The target is the regulatory protein RecX from Sporomusaceae, a member of a family known to modulate the recombinase RecA. Its binding site is mostly helical and rich in arginine and glutamine, and an 87-residue minibinder faces it mainly through its second and third helices. All structures and effects on binding described here are computed predictions, not laboratory measurements.

Target sequence: MNTSREVVKAALQMLQRRFYSKQELAEKLRRKGAAEEALQEALAQLEQWNYLNDQRLCKRQVLLKVQEGRYGRLRIEQILRQKGFAGEDVAEAWEAQEDELPSEEERALRLLQRRFRSGGEEEQRLLRFLWQRGFSAAVARRTVALYLADNGASS

Starting binder, the first lead: MSLRERLGLSDEEYDDALEELWNELFDIAAKYAPGIDSDAMGEALLAIPDEGRPAADELIEGFNERASTEEQKEEFRKVVEKILELD

In silico complex, binder last:
Amino acid sequence: MNTSREVVKAALQMLQRRFYSKQELAEKLRRKGAAEEALQEALAQLEQWNYLNDQRLCKRQVLLKVQEGRYGRLRIEQILRQKGFAGEDVAEAWEAQEDELPSEEERALRLLQRRFRSGGEEEQRLLRFLWQRGFSAAVARRTVALYLADNGASS
Amino acid sequence: MSLRERLGLSDEEYDDALEELWNELFDIAAKYAPGIDSDAMGEALLAIPDEGRPAADELIEGFNERASTEEQKEEFRKVVEKILELD
């Protein structure tokens, strides 16, 4: 693909099927044979037409990942960086909606309660589980304290 | 291509596999390097998906500074290698 018009056409067909970060779209179009100058022109035009907007898309992806309830912020940020979002877009995506999202501690507690319903697990195992899911050490310690207090009073 | 991608693991299968490897690694550290900084271990492990080998090597070096024998070092290293391959 040697012209920006050809690259735009291919890009629009891809965007109809799923979302792409600007970086991920560029990589896939390069593999399809897009010449670099034509690619950069096409990407700039798609941004101008608002078919690409990494800030908006990143914000939506943060919301969706939080709603899935599998991961803490650290892991969600890793996933989004691996999909080609800039660190600044990821940070801004959290800040823009942080007050509207359930807290890290609330999400971590729900995850512990689903995974460890009967109780009886050692504190260190609970901490490692939350670390592995991408919760910070501070969030993990506070959440495990709440979980152990609740399981001593319930079931 | 990671082992996760080659095997087509679901998010749940990946998470379960990783959980078991983390548990094994911390058990080895508790047994042979009880003075190791657990928070530093966790931070290095969390960095592996982004950084790969450099984060894994930092983790191995931290354990090797405290381990007594080459057999202990090899036991820890093997688990770290499995984690690195999974990602």
């Amino acid at each position: 693909m040697n012209t920006s018009r050809e690259v735009v056409k291919a890009a629009l067909q891809m965007l109809q099927r799923r979302f792409y970060s600007k970086q991920e779209l560029a990589e896939k179009l390069r593999r399809k044979g897009a010449a670099e100058e034509a690619l950069q022109e096409a990407l700039a035009q798609l941004e101008q037409w608002n078919y690409l907007n990494d800030q908006r898309l990143c914000k939506r992806q943060v919301l969706l990942k939080v709603q899935e309830g599998r991961y803490g912020r650290l892991r969600i940020e890793q996933i989004l960086r691996q999909k080609g979002f800039a660190g600044e877009d990821v940070a801004e995506a959290w800040e823009a909606q942080e007050d509207e999202l359930p807290s890290e501690e609330e999400r971590a507690l729900r995850l512990l309660q689903r995974r460890f319903r009967s109780g009886g697990e050692e504190e260190q195992r609970l901490l490692r589980f939350l670390w592995q899911r991408g919760f910070s050490a501070a969030v993990a310690r506070r959440t495990v304290a709440l979980y152990l207090a609740d399981n001593g009073a319930s079931s | 291509m990671s082992l996760r991608e080659r095997l087509g693991l679901s998010d749940e299968e990946y998470d379960d596999a990783l959980e078991e490897l983390w548990n094994e690694l911390f058990d080895i550290a508790a047994k042979y390097a009880p003075g190791i900084d657990s928070d530093a271990m966790g931070e290095a492990l969390l960095a592996i998906p982004d950084e790969g080998r450099p984060a894994a090597d930092e983790l191995i070096e931290g354990f090797n500074e405290r381990a007594s024998t080459e057999e202990q070092k090899e036991e820890f290293r093997k688990v770290v290698e499995k984690i690195l391959e999974l990602d």

## Mutant 1

The binder carries D11->Q/F26->Y/D50->F. Originally, D11 hydrogen-bonds through backbone to target R70, F26 rests on target R128, and D50 contacts target Q78 and forms a salt bridge with R81. For this combination, predicted binding gets worse. Q11 shifts to target Y71 and Y26 stays on R128, while F50 cannot pair with R81. The salt bridge between binder D15 and target R133 also disappears. Lost charge pairing may be responsible, although no mutation is isolated.

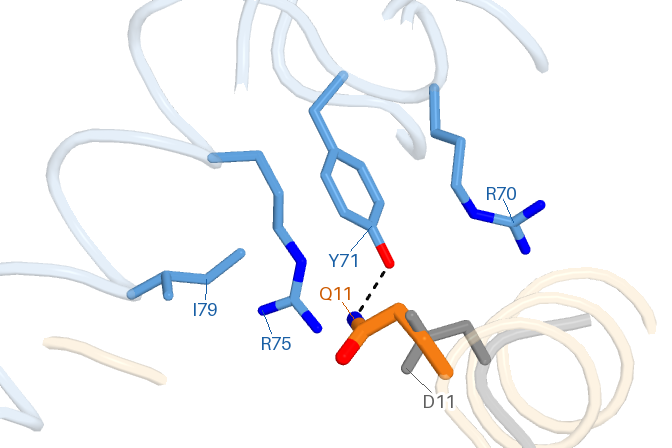
D11->Q is shown with target R70, Y71, R75 and I79; in all close-ups the old side chain is gray, the new one orange and target residues blue. Dashes in these pictures mark polar contacts in a single prediction; the text follows the consensus of the predictions, so the two can differ.

## Mutant 2

D50->S alone shortens the helix 3 side chain that meets target Q78 and R81. One would expect this mutant to bind more weakly than the current lead. S50 only grazes Q78 and loses the R81 salt bridge, as F50 does, suggesting that the negative charge is useful here.

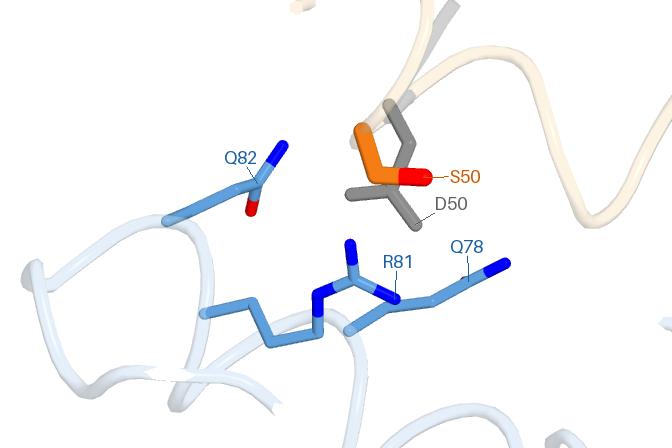
D50->S is shown with target Q78, R81 and Q82.

## Mutant 3

D15->Y replaces a helix 2 aspartate that forms salt bridges with target R70 and R133 and a hydrogen bond with Y71. The modelled interface binds far worse, and the binder cannot be placed reliably. A bulky, neutral ring probably cannot substitute for a compact carboxylate between these arginines.

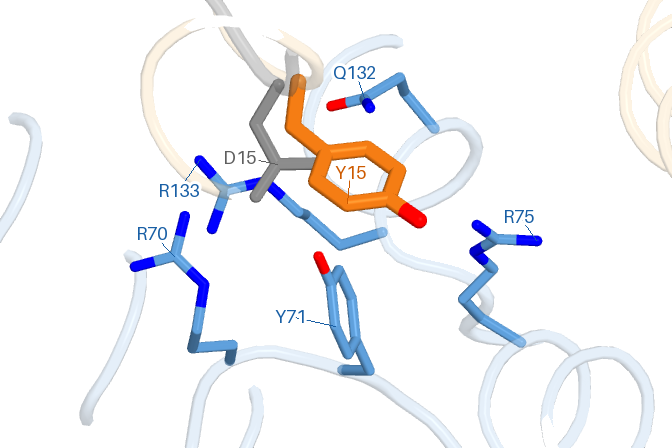
D15->Y is overlaid on the earlier design's pose, with target R70, Y71, R75, Q132 and R133.

## Mutant 4

F26->K exchanges the helix 2 ring lying against target R128 for a flexible cation. The model estimates that binding is greatly diminished, and it finds no dependable arrangement of the complex. Lysine likely gives up the ring's flat packing surface while bringing positive charge next to an arginine.

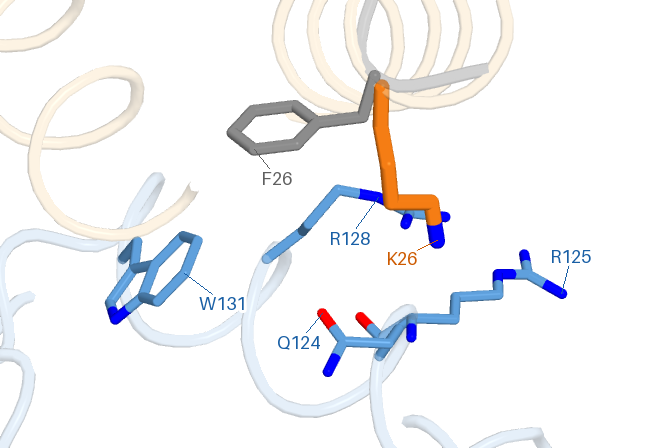
F26->K is overlaid on the earlier design's pose, with target Q124, R125, R128 and W131.

## Mutant 5

D11->V/F26->Y/P49->A alters the binder's contacts with target R70, R128 and Q78, respectively; P49 also makes a backbone hydrogen bond with target Q82. Predicted binding stays about where it was, and the current lead is kept. V11 still touches R70, Y26 lies against R128 and target W131, and A49 keeps the Q82 bond but leaves Q78. These substitutions appear tolerable together, though small gains and losses could cancel.

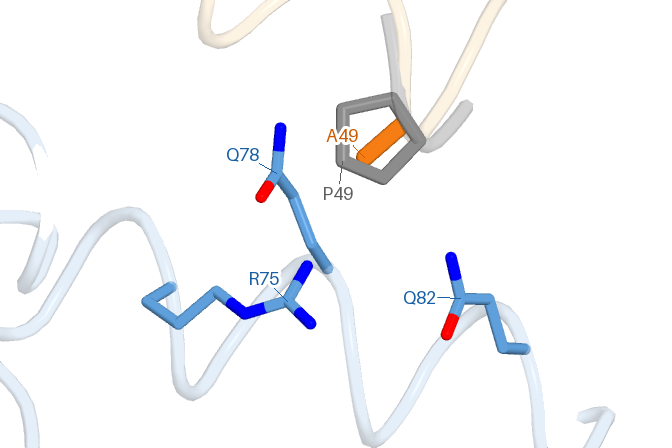
P49->A is shown with target R75, Q78 and Q82.

## Mutant 6

E12->K reverses the charge of a helix 2 residue that only brushes target R70. One would expect about the same affinity as the current lead, which remains in place. K12 makes no lasting contact with the target, so this position is probably too peripheral for its charge to matter much.

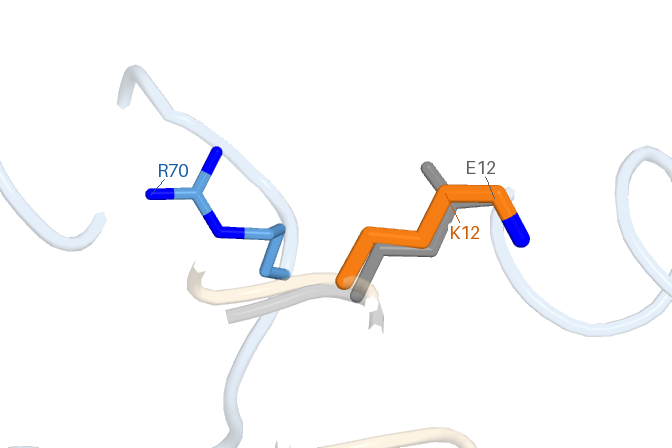
E12->K is shown with target R70.

## Mutant 7

In W22->F/F26->Y/D87->L, the original W22 lies against target W131 and Q132, F26 meets target R128, and the terminal D87 has no persistent target contact. The computed interface binds much worse, with no trustworthy placement. Because Y26 is tolerated in mutant 5, the smaller ring at 22 is a plausible cause, but an effect of L87 cannot be excluded.

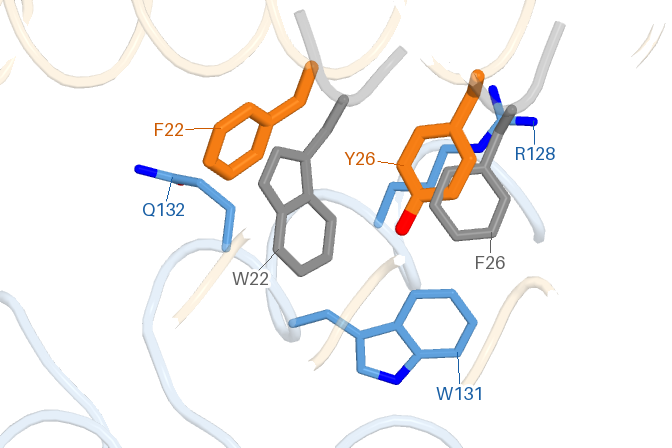
W22->F and F26->Y are shown with target R128, W131 and Q132.

## Mutant 8

D15->N/W22->M/L46->I changes the aspartate between target R70 and R133, the tryptophan on target W131 and Q132, and a helix 3 leucine that touches W131 and hydrogen-bonds through backbone to target Q78. The model estimates a large loss of binding and leaves the binder's position uncertain. Removing the charge at 15 or the indole at 22 could account for this, but the contributions cannot be separated.

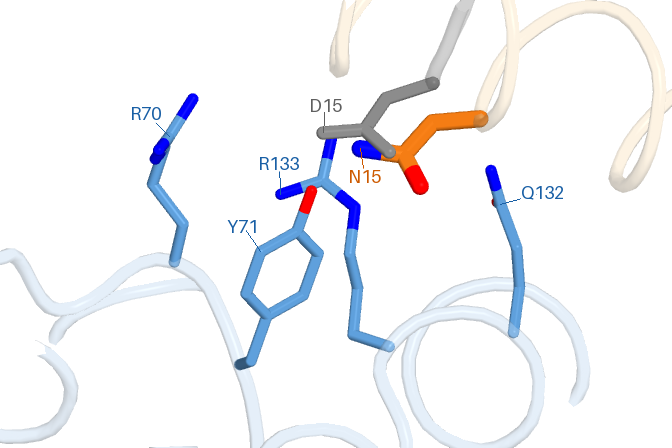
D15->N is shown with target R70, Y71, Q132 and R133.

## Mutant 9

L18->S puts a small polar residue in place of a helix 2 leucine resting on target Q132. With this mutation, predicted binding gets better, and the mutant becomes the current lead. S18 stays against Q132 and now hydrogen-bonds to it. Binder D15 also gains a hydrogen bond to Q132, and binder Y14 contacts target R75. The glutamine's amide seems better served by a compact hydroxyl than by a hydrocarbon side chain.

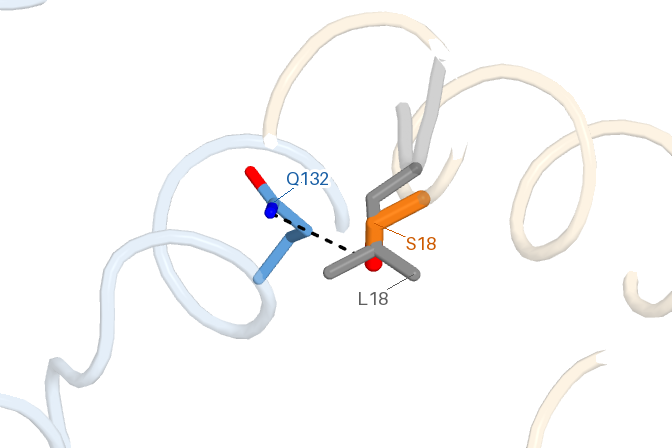
L18->S is shown with target Q132.

## Mutant 10

F26->R replaces a ring that, in the current lead, contacts both target R128 and W131. One would expect this mutant to bind far more weakly, and no convincing complex emerges. Together with the lysine mutant, this suggests that a cation is poorly suited to the surface around R128.

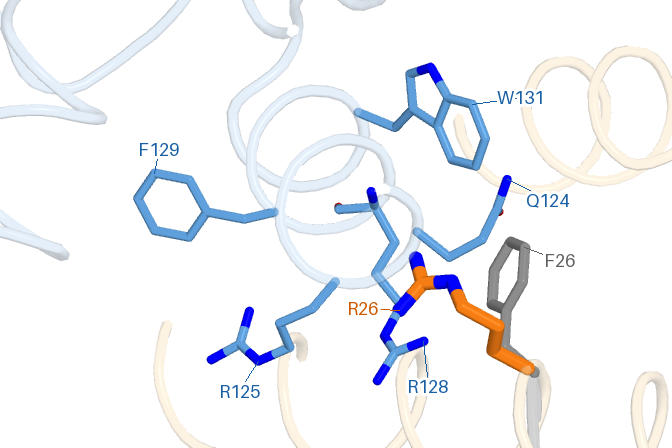
F26->R is overlaid on the earlier design's pose, with target Q124, R125, R128, F129 and W131.

## Mutant 11

S2->D/F26->M/L46->I involves a loop serine without stable target contacts, the ring on target R128 and W131, and the leucine beside target Q78 and W131. The modelled interface binds worse. D2 just reaches target Q82, M26 keeps the ring's partners, and I46 keeps the leucine's while adding target L74. The contacts do not explain the decline, and no single mutation can be blamed.

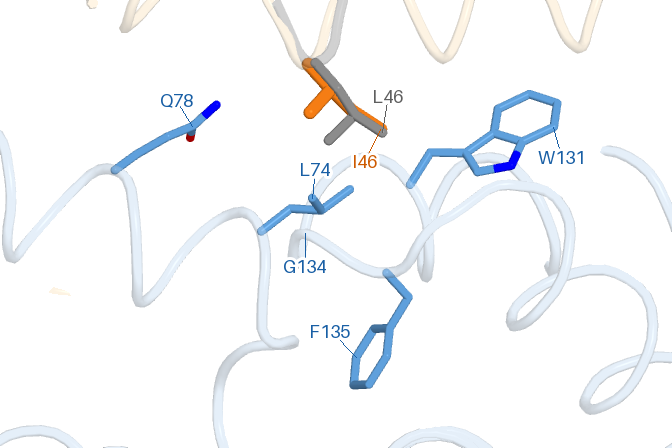
L46->I is shown with target L74, Q78, W131, G134 and F135.

## Mutant 12

D11->F/E12->Q/S18->Y changes three helix 2 residues. D11 touches target R70 and lies near the like-charged target E68, E12 skims R70, and S18 hydrogen-bonds to target Q132. The model estimates sharply diminished binding and cannot settle on a bound structure. Tyrosine may be too large for the space beside Q132, although the ring at 11 could also contribute.

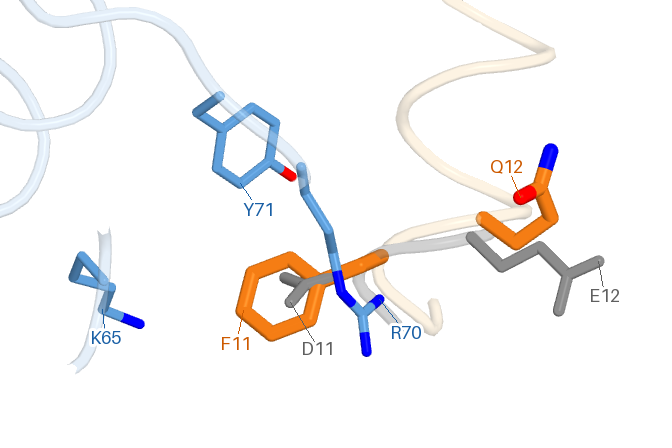
D11->F and E12->Q are shown with target K65, R70 and Y71.

## Mutant 13

S38->T adds a methyl group to a helix 3 serine that makes only glancing contact with target Q124 and W131. Predicted binding gets better, and the mutant becomes the current lead, retaining S18. T38 both packs against Q124 and hydrogen-bonds to it, while binder D11 gains contact with target Y71. The branched side chain probably adds surface and holds its hydroxyl in a useful orientation.

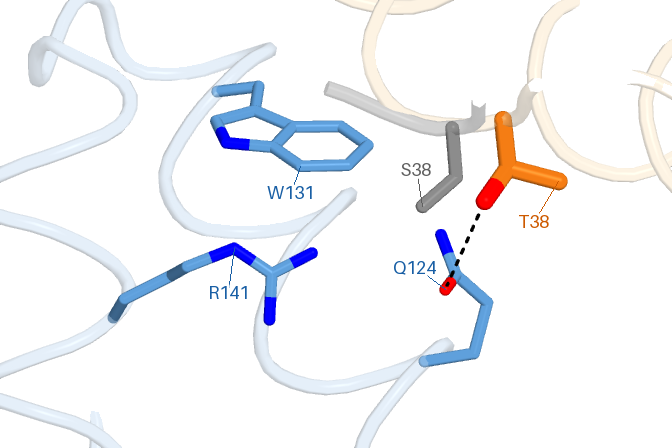
S38->T is shown with target Q124, W131 and R141.

## Mutant 14

D15->E lengthens the acid that pairs with target R70 and R133 and hydrogen-bonds to target Y71 and Q132. One would expect much weaker binding than with the current lead. E15 preserves the salt bridges and the Y71 bond, but loses the bond to Q132. Binder S18 and E19 stop packing against Q132, and binder D11 leaves Y71. The extra methylene may displace helix 2, implying that length matters here as well as charge.

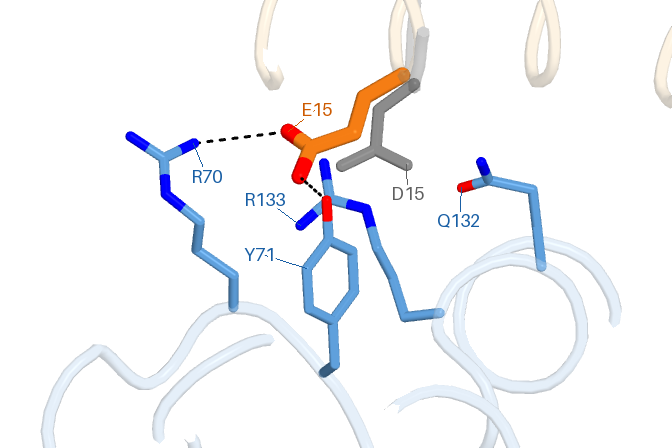
D15->E is shown with target R70, Y71, Q132 and R133.

## Mutant 15

D11->Y replaces the aspartate that touches target R70 and Y71, bonds through backbone to R70 and sits near target E68. The computed interface binds worse. Y11 lies against Y71 and target I79 but abandons R70. The hydrogen bonds from binder D15 to target Q132 and from binder D50 to target Q78 also vanish. Staying on R70 may be what counts, since valine does so in a tolerated mutant and glutamine does not in a weaker one.

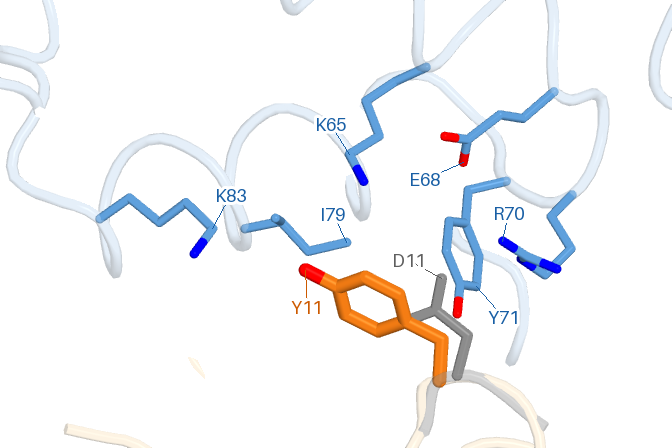
D11->Y is shown with target K65, E68, R70, Y71, I79 and K83.

## Mutant 16

In G8->N/L46->F/P49->R, the original loop glycine has no steady partner, L46 touches target W131 and bonds through backbone to target Q78, and P49 rests on Q78. The model estimates that binding is boosted, and all three mutations enter the current lead.

F46 keeps the backbone bond and trades W131 for target L74, R75, Q78 and G134, while binder D39 now contacts W131. R49 packs along R75 and Q78, makes a backbone hydrogen bond with target Q82 and bonds to the backbone of target Q132, despite the like charge of R75. N8 remains unengaged, and binder D11 loses contact with target Y71. Broader coverage by helix 3 is the likely benefit, though no mutation can be credited individually.

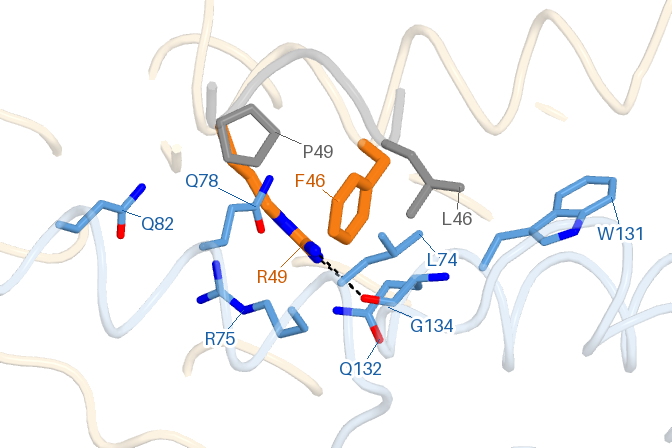
L46->F and P49->R are shown with target L74, R75, Q78, Q82, W131, Q132 and G134.

## The resulting design

The best design overall is mutant 16, which differs from the start by G8->N/L18->S/S38->T/L46->F/P49->R. It is predicted to bind far better than the starting binder, and its interface is modelled with confidence.

Final sequence: MSLRERLNLSDEEYDDASEELWNELFDIAAKYAPGIDTDAMGEALFAIRDEGRPAADELIEGFNERASTEEQKEEFRKVVEKILELD

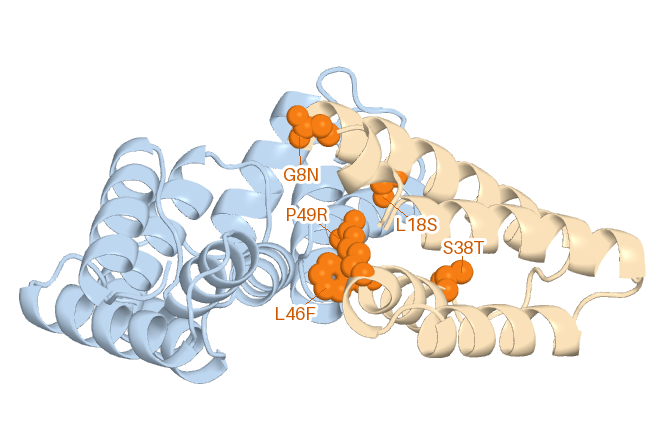
The whole final complex is shown with the target pale blue, the binder pale orange and side chains that differ from the start as orange spheres.

## What the target wants

The predictions favor acidic binder residues facing the target's arginines. Position 15 appears to need aspartate specifically, between R70 and R133, and D50 is preferred opposite R81. Binder E19, paired with R115 and R133, and D39, paired with R141, follow this pattern but are not varied.

Aromatic binder residues W22 and F26 cover the target patch around R128 and W131, although the evidence for W22 comes only from combined mutations. Small hydroxyl residues suit the target's glutamines, with binder S18 at Q132 and T38 at Q124. Binder F46 and R49, introduced together with N8, are favored around target R75 and Q78.

The predictions argue against positive charge at binder position 26, a longer or neutral residue at 15, loss of the acid at 50 and tyrosine at 11. Less directly, they also disfavor bulk at 18 and a smaller residue at 22.